Designing a nanobody against an Alba-like domain from Ogataea

A tyrosine on a β-strand is the only aromatic residue at this site on the DNA/RNA-binding protein Alba-like domain-containing protein from Ogataea. The site spans strands, a helical face and a loop near the C-terminus. All structures here are computed, and each swap's effect is deduced from the modelled complex, not measured.

Target: MDEAVLKHLQRVPNLEQVVVRKNDGIKEKLDVLLSKCEQTPANIVLMAENEGIQKLLTIVEIMKRKHPTHQQFNKLTYREKSREASGPQDELRLQKPIKMPILYIYLHIGTDDSKTIDMDELKSQLADADWSCQSSSN

Starting nanobody: QVQLQESGGGLVQPGGSLRLSCAASGSISSIDIMGWYRQVPGKERELVATIFDNGSTDFADSARGRFTISRGNAKNTVYLQMNNLKPEDTAVYYCWSFNVKGGTGITWGQGTQVTVSS

Backbone model:
Amino acid sequence: MDEAVLKHLQRVPNLEQVVVRKNDGIKEKLDVLLSKCEQTPANIVLMAENEGIQKLLTIVEIMKRKHPTHQQFNKLTYREKSREASGPQDELRLQKPIKMPILYIYLHIGTDDSKTIDMDELKSQLADADWSCQSSSN
Amino acid sequence: QVQLQESGGGLVQPGGSLRLSCAASGSISSIDIMGWYRQVPGKERELVATIFDNGSTDFADSARGRFTISRGNAKNTVYLQMNNLKPEDTAVYYCWSFNVKGGTGITWGQGTQVTVSS
Repeated sequence: MDEAVLKHLQRVPNLEQVVVRKNDGIKEKLDVLLSKCEQTPANIVLMAENEGIQKLLTIVEIMKRKHPTHQQFNKLTYREKSREASGPQDELRLQKPIKMPILYIYLHIGTDDSKTIDMDELKSQLADADWSCQSSSN
Repeated sequence: QVQLQESGGGLVQPGGSLRLSCAASGSISSIDIMGWYRQVPGKERELVATIFDNGSTDFADSARGRFTISRGNAKNTVYLQMNNLKPEDTAVYYCWSFNVKGGTGITWGQGTQVTVSS
């Protein structure tokens, strides 16, 4: 994961980091993630690039069904994908390189009865770093 | 709020083609990601295809080379062109969208049945 993005979450205690890849087994990933949620609150940041993003979204939706008390924060970034020059026509396209999407999702799961995190302050800090808090209306 | 409506499903013979459509309404200017899932009864949903606002696309290995995904000119419709269909493509196909920047999150369609059978 990009260390600059992880610094936005540096004050979150016991943050679990998970990368979701296109070839990962959904059941295997879910089993690991759900075991981390047995003690609440659980704090998990998930990341996927391009081909893994669909799988990331599937996993997160399943986790939210199993844990109705949650908050989700999203950050969609892009990384420039390098291209080798292939001809004169492609030189104009190299002025606007193809960007590879990267999706980060931070999940706070469960109730924080000990108030280990000031969620209002965290929401403000994440908004300043271009994270979006997802409403539960979906 | 984004609302999604699928169409274009039906019965087709092996080797045939279908074009699925997904019409989005509501807060569509903030949709960053759209795509298709499919589900065979009794099995987990399978990723099929994704299209991003910047035009990037991605496909599951089972669909790569046979399916294409595109957006309409107004970016409120997503199409899944399915060619060389096989019986294992039989499923309910769901459109989905993900609104990252607007914060409304993921929205699912109602699904459209695709049946590939002789």

Numbering runs sequentially along each chain, without antibody conventions. The starting nanobody is the first baseline. Its CDR2 meets target E51, I53, Q54, K99 and P101, while CDR3 reaches target L57, E61, N74, L76 and the loop around S132. Swaps always refer to the binder.

T57I+V100L is predicted to be neutral, and the baseline stands. CDR2 position 57 makes no lasting contact either way. In CDR3, leucine keeps valine's packing on target L76 but hydrogen-bonds to N74 through its backbone instead of S132. Its neighbours gain bonds to target Q134 while binder F98 leaves L103, so gains and losses may cancel.

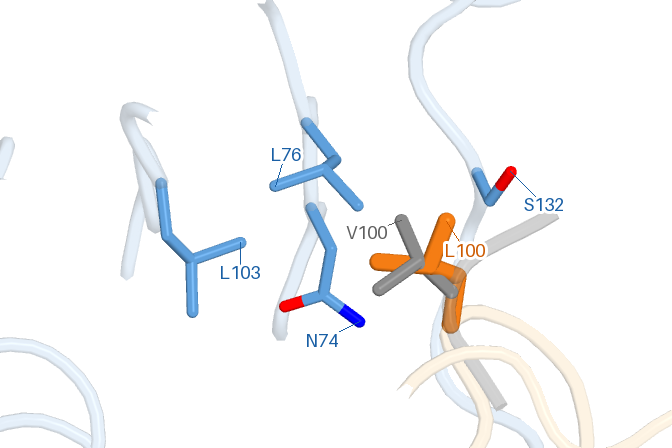
V100L near target N74, L76, L103 and S132, with the old side chain gray, the new one orange and target residues blue. The close-ups each come from a single predicted structure, whose polar contacts are dashed; only those that persist from model to model count as bonds in the text.

D32N+F52I+S56L is predicted to be harmless but no better, and is set aside. CDR1 residue 32 rests on target L76 with or without its charge. In CDR2, isoleucine keeps target P101 but loses I53, while leucine trades serine's hydrogen bond to the K99 backbone for packing on N50 and P101, perhaps compensating.

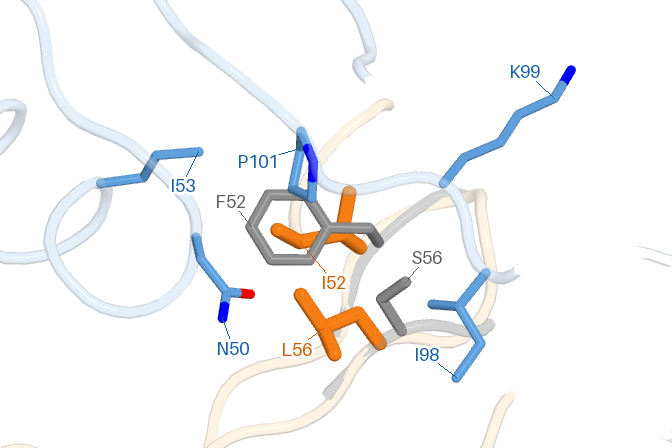
F52I and S56L near target N50, I53, K99 and P101.

D32I+T50R+F98K+V100Q ranks far lower, and the model cannot place it reliably. In the baseline, binder D32 touches target L76, T50 hydrogen-bonds to Q54, and F98 and V100 cover L57, N74, L76 and L103. Charged and polar groups plausibly suit that largely hydrophobic patch poorly, though no swap is isolated.

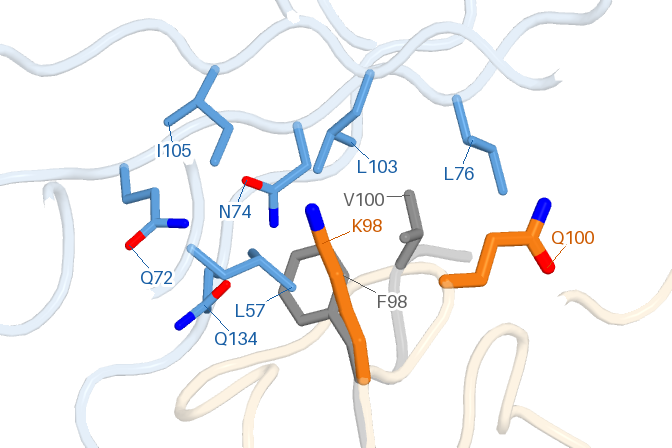
F98K and V100Q, laid onto the earlier pose, near target L57, N74, L76 and L103.

I31P+D58I+K101R is predicted to be beneficial and becomes the baseline. In CDR2, D58 hydrogen-bonds to the backbone of target E51 but puts two negative charges together; isoleucine removes that repulsion and packs on N50 and E51. In CDR3, lysine only grazes target S132, whereas arginine forms a salt bridge with D130. Position 31 in CDR1 has no stable contact before or after. Either electrostatic change could contribute.

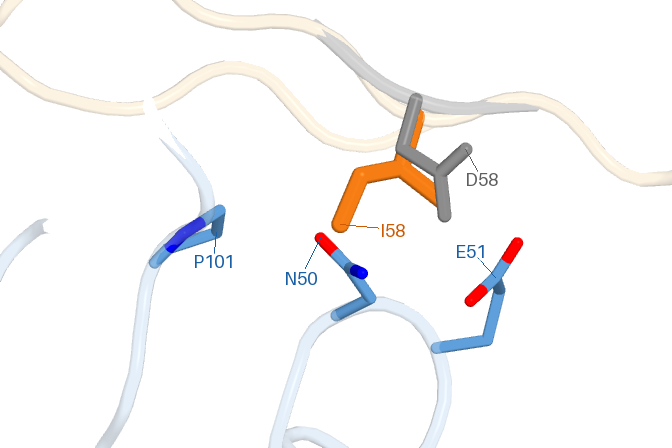
D58I near target N50, E51 and P101, with the old binder laid onto the new pose.

With N54L+W96S+T104Y, the modelled interface deteriorates. Binder residue 54 still lies on target Y78, and tyrosine 104 adds packing on S135 and S137. Serine, however, gives up the hold that CDR3's W96 has on target Q54 and L57. Losing that broad ring is a likely cost, even with framework Y37 now reaching Q54.

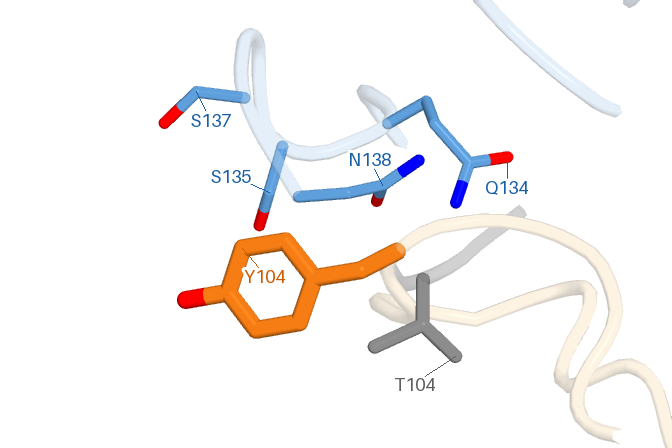
T104Y near target Q134, S135, S137 and N138.

F52Y+F59Y+F98L is expected to reduce affinity sharply. Tyrosine 52 keeps target P101 but loses I53 and Y78, and leucine 98 exchanges L57 and N74 for L103. CDR2 position 59 loses only a faint touch on target E51. The pose shifts, and binder S56 and I106 let go of K99 and E61. Altering both phenylalanines together may unseat the nanobody.

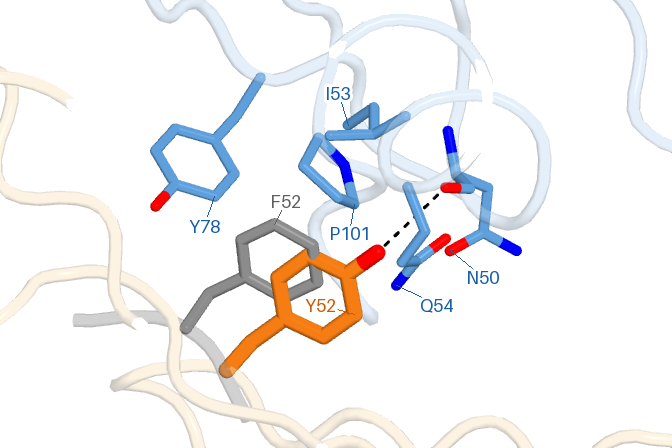
F52Y near target I53, Y78 and P101.

S56G+V100I+R101F+G103S also ranks far lower. Isoleucine 100 preserves the packing on target N74 and L76, but glycine 56 cannot make serine's bond to K99. Phenylalanine 101 replaces the D130 salt bridge with packing on S132, and CDR3 residue 103 loses its backbone bonds to target Q134 and S135. These polar losses may add up.

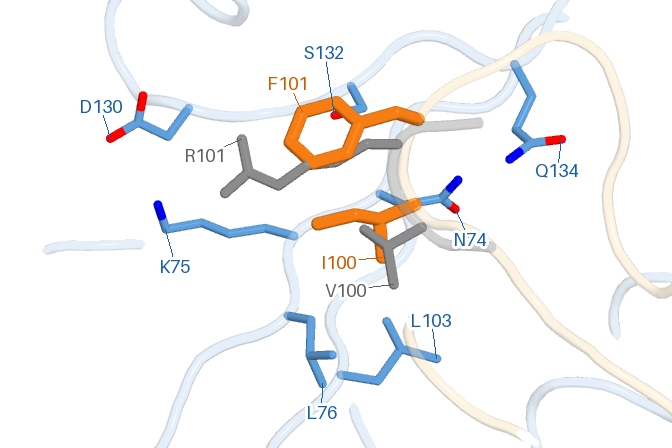
V100I and R101F near target N74, L76, D130 and S132.

I58D+G103N is predicted to be deleterious. Aspartate again sits beside target E51 and loses the packing on N50, while binder S56 releases K99. Asparagine 103 merely brushes target Q134 and S135, where glycine makes backbone bonds. The result fits charge repulsion at 58, without separating the two swaps.

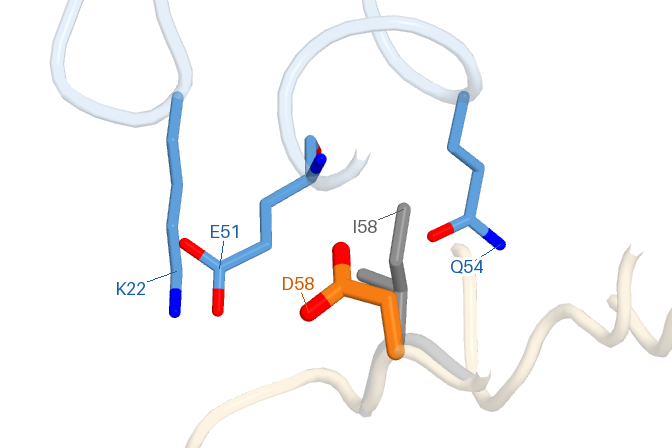
I58D near target K22, E51 and Q54, with the old binder laid onto the new pose.

F52G+I58L is predicted to be very harmful, leaving no trustworthy pose. Glycine removes the ring that spans target I53, Y78 and P101, while leucine only reshapes the side chain that meets N50 and E51. The missing ring is the more obvious suspect, though leucine may share the blame.

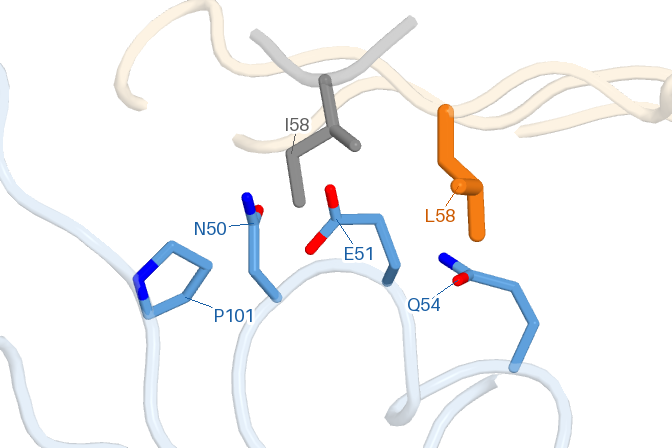
I58L near target N50, E51, Q54 and P101.

With N54W+G103H, the modelled interface improves, and both swaps enter the baseline. Asparagine 54 packs only against target Y78, whereas tryptophan spreads across L76, Y78, K99 and P101, whose nonpolar surfaces suit a large flat ring. Histidine 103 gives up the bonds to target Q134 and S135 and makes no lasting contact, so those bonds are dispensable here and tryptophan is the likelier source of the gain.

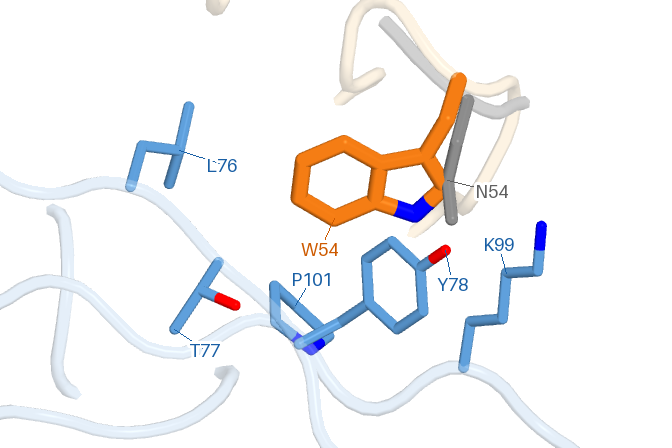
N54W near target L76, Y78, K99 and P101.

W54V+G102I ranks lower. Valine retains target Y78 and K99 but no longer reaches L76 or P101. In CDR3, isoleucine 102 loses glycine's slight contact with target C133 to S135, and binder V100 leaves S132. The outcome is consistent with position 54 needing breadth as well as hydrophobicity.

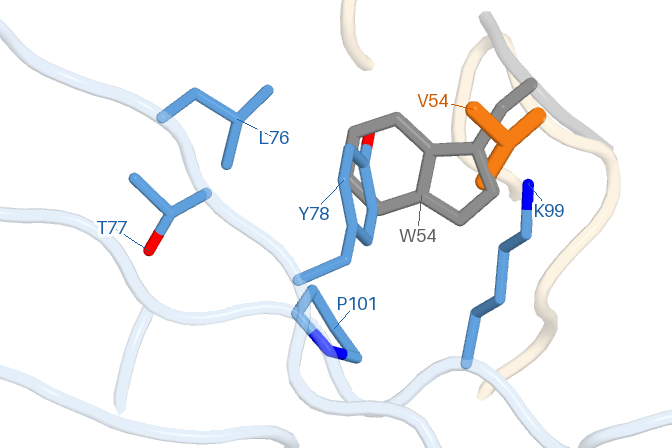
W54V near target L76, Y78, K99 and P101.

I58H+G105N is predicted to be neutral, so neither is kept. Histidine packs on target E51 but loses N50. In CDR3, where glycine hardly meets the target, asparagine packs on L57 and hydrogen-bonds to E61, Q72 and Q134. Binder F52 and V100 come off L76, which may offset those bonds.

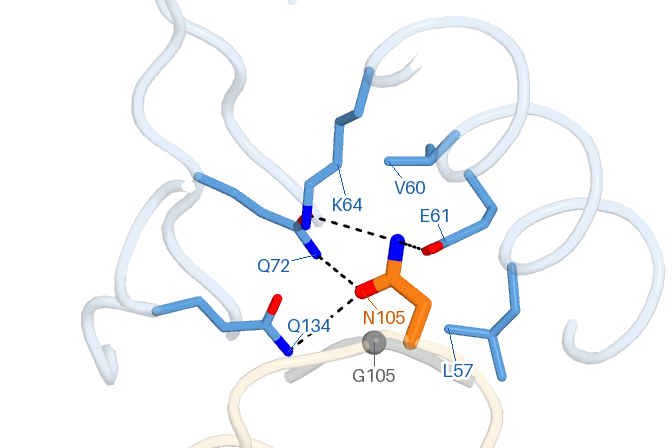
G105N near target L57, E61, Q72 and Q134.

T50N+N99Y+R101F+G102M is expected to reduce affinity greatly. Binder residues 50 and 99 lose faint contacts with target Q54 and N74, and phenylalanine loosens arginine's packing on S132. Methionine 102 gains a backbone bond to Q134. These modest changes do not explain so large a drop.

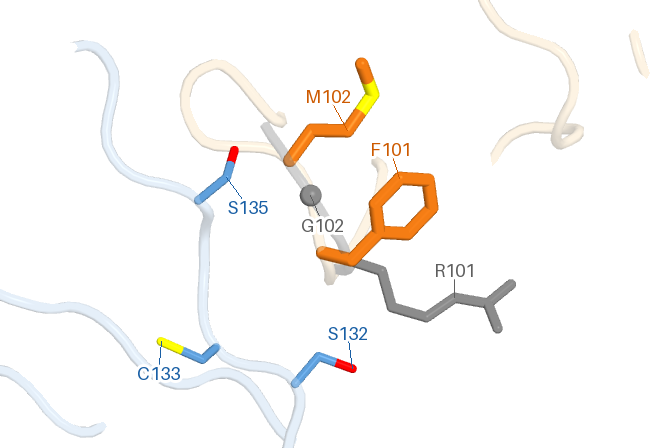
R101F and G102M near target S132, C133 and S135.

G105E+I106T is predicted to be strongly deleterious. At CDR3 position 106, threonine keeps isoleucine's packing on target E61 and adds hydrogen bonds to it. Glutamate 105 only skims that same acidic residue. Charge repulsion or the loss of hydrophobic bulk could be responsible, but the contacts leave it open.

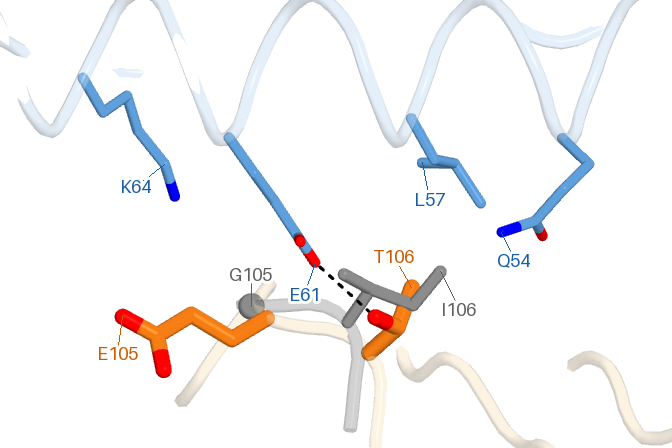
G105E and I106T near target L57, E61 and K64.

D32N+T50Q+T104V+G105A is predicted to be helpful and becomes the baseline. Threonine 50 scarcely reaches target Q54, while the longer glutamine packs and hydrogen-bonds there, as paired amides can. Alanine 105 gains a backbone bond to target Q134. Residues 32 and 104 remain marginal, but binder P31, W54 and F98 pick up target L76, T77 and N74 respectively. The credit belongs to the set.

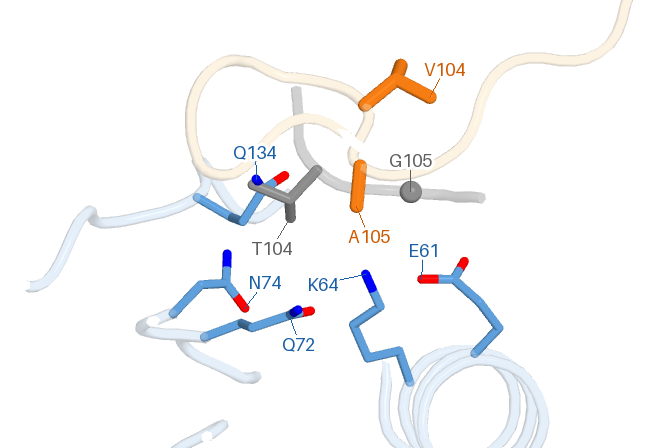
T104V and G105A near target E61, N74 and Q134.

Q50T+W54N+I58L ranks far lower. Threonine loses the bond to target Q54. Asparagine keeps Y78 and bonds to the K99 backbone, but abandons the wider packing on L76, T77 and P101. Leucine 58 keeps isoleucine's contacts, and binder N99 and V100 release target Q134. The two reversions are the likelier cause.

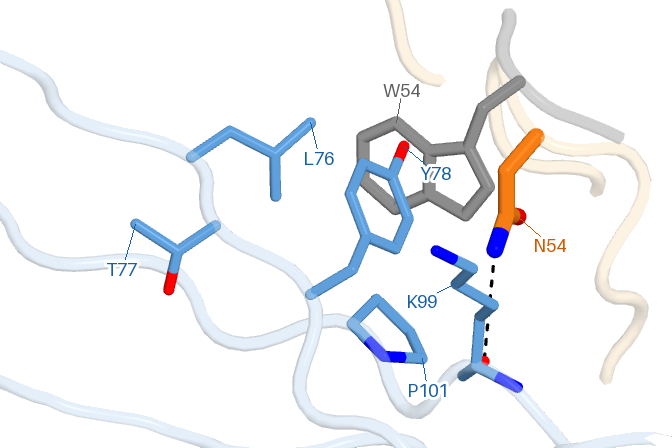
W54N near target L76, T77, Y78, K99 and P101.

The best design is therefore the last baseline, carrying I31P+D32N+T50Q+N54W+D58I+K101R+G103H+T104V+G105A. It ranks far higher than the start, and its interface is predicted with confidence.

Final nanobody: QVQLQESGGGLVQPGGSLRLSCAASGSISSPNIMGWYRQVPGKERELVAQIFDWGSTIFADSARGRFTISRGNAKNTVYLQMNNLKPEDTAVYYCWSFNVRGHVAITWGQGTQVTVSS

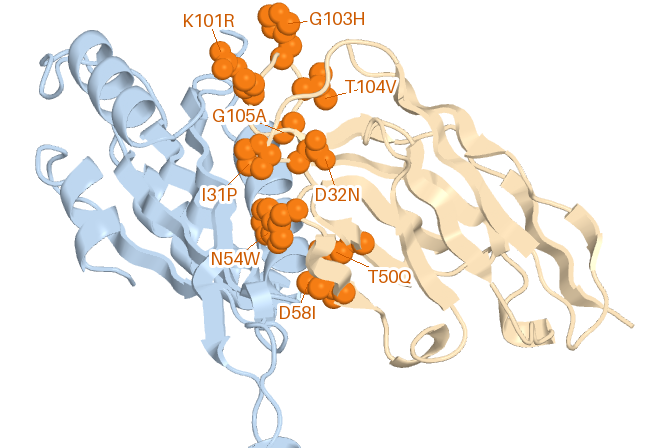
The final complex, with the target pale blue, the binder pale orange and side chains that differ from the start as orange spheres.

The predictions favor broad aromatic cover on this target: tryptophan at binder 54 over target L76, Y78, K99 and P101, F52 against I53 and P101, and W96 and F98 around L57. They also favor an aliphatic residue at binder 100 on target L76, glutamine at 50 facing Q54, and an uncharged residue such as isoleucine at 58 beside E51. Binder S56 bonds to the target K99 backbone, I106 rests on E61, and the CDR3 backbone holds Q134 and S135.

They disfavor acidic side chains near target E51 or E61, stripping the aromatic positions down to small residues, and phenylalanine at binder 101. Extra hydrogen bonds alone do not ensure a higher rank. Every variant combines swaps, so each of these preferences remains an inference.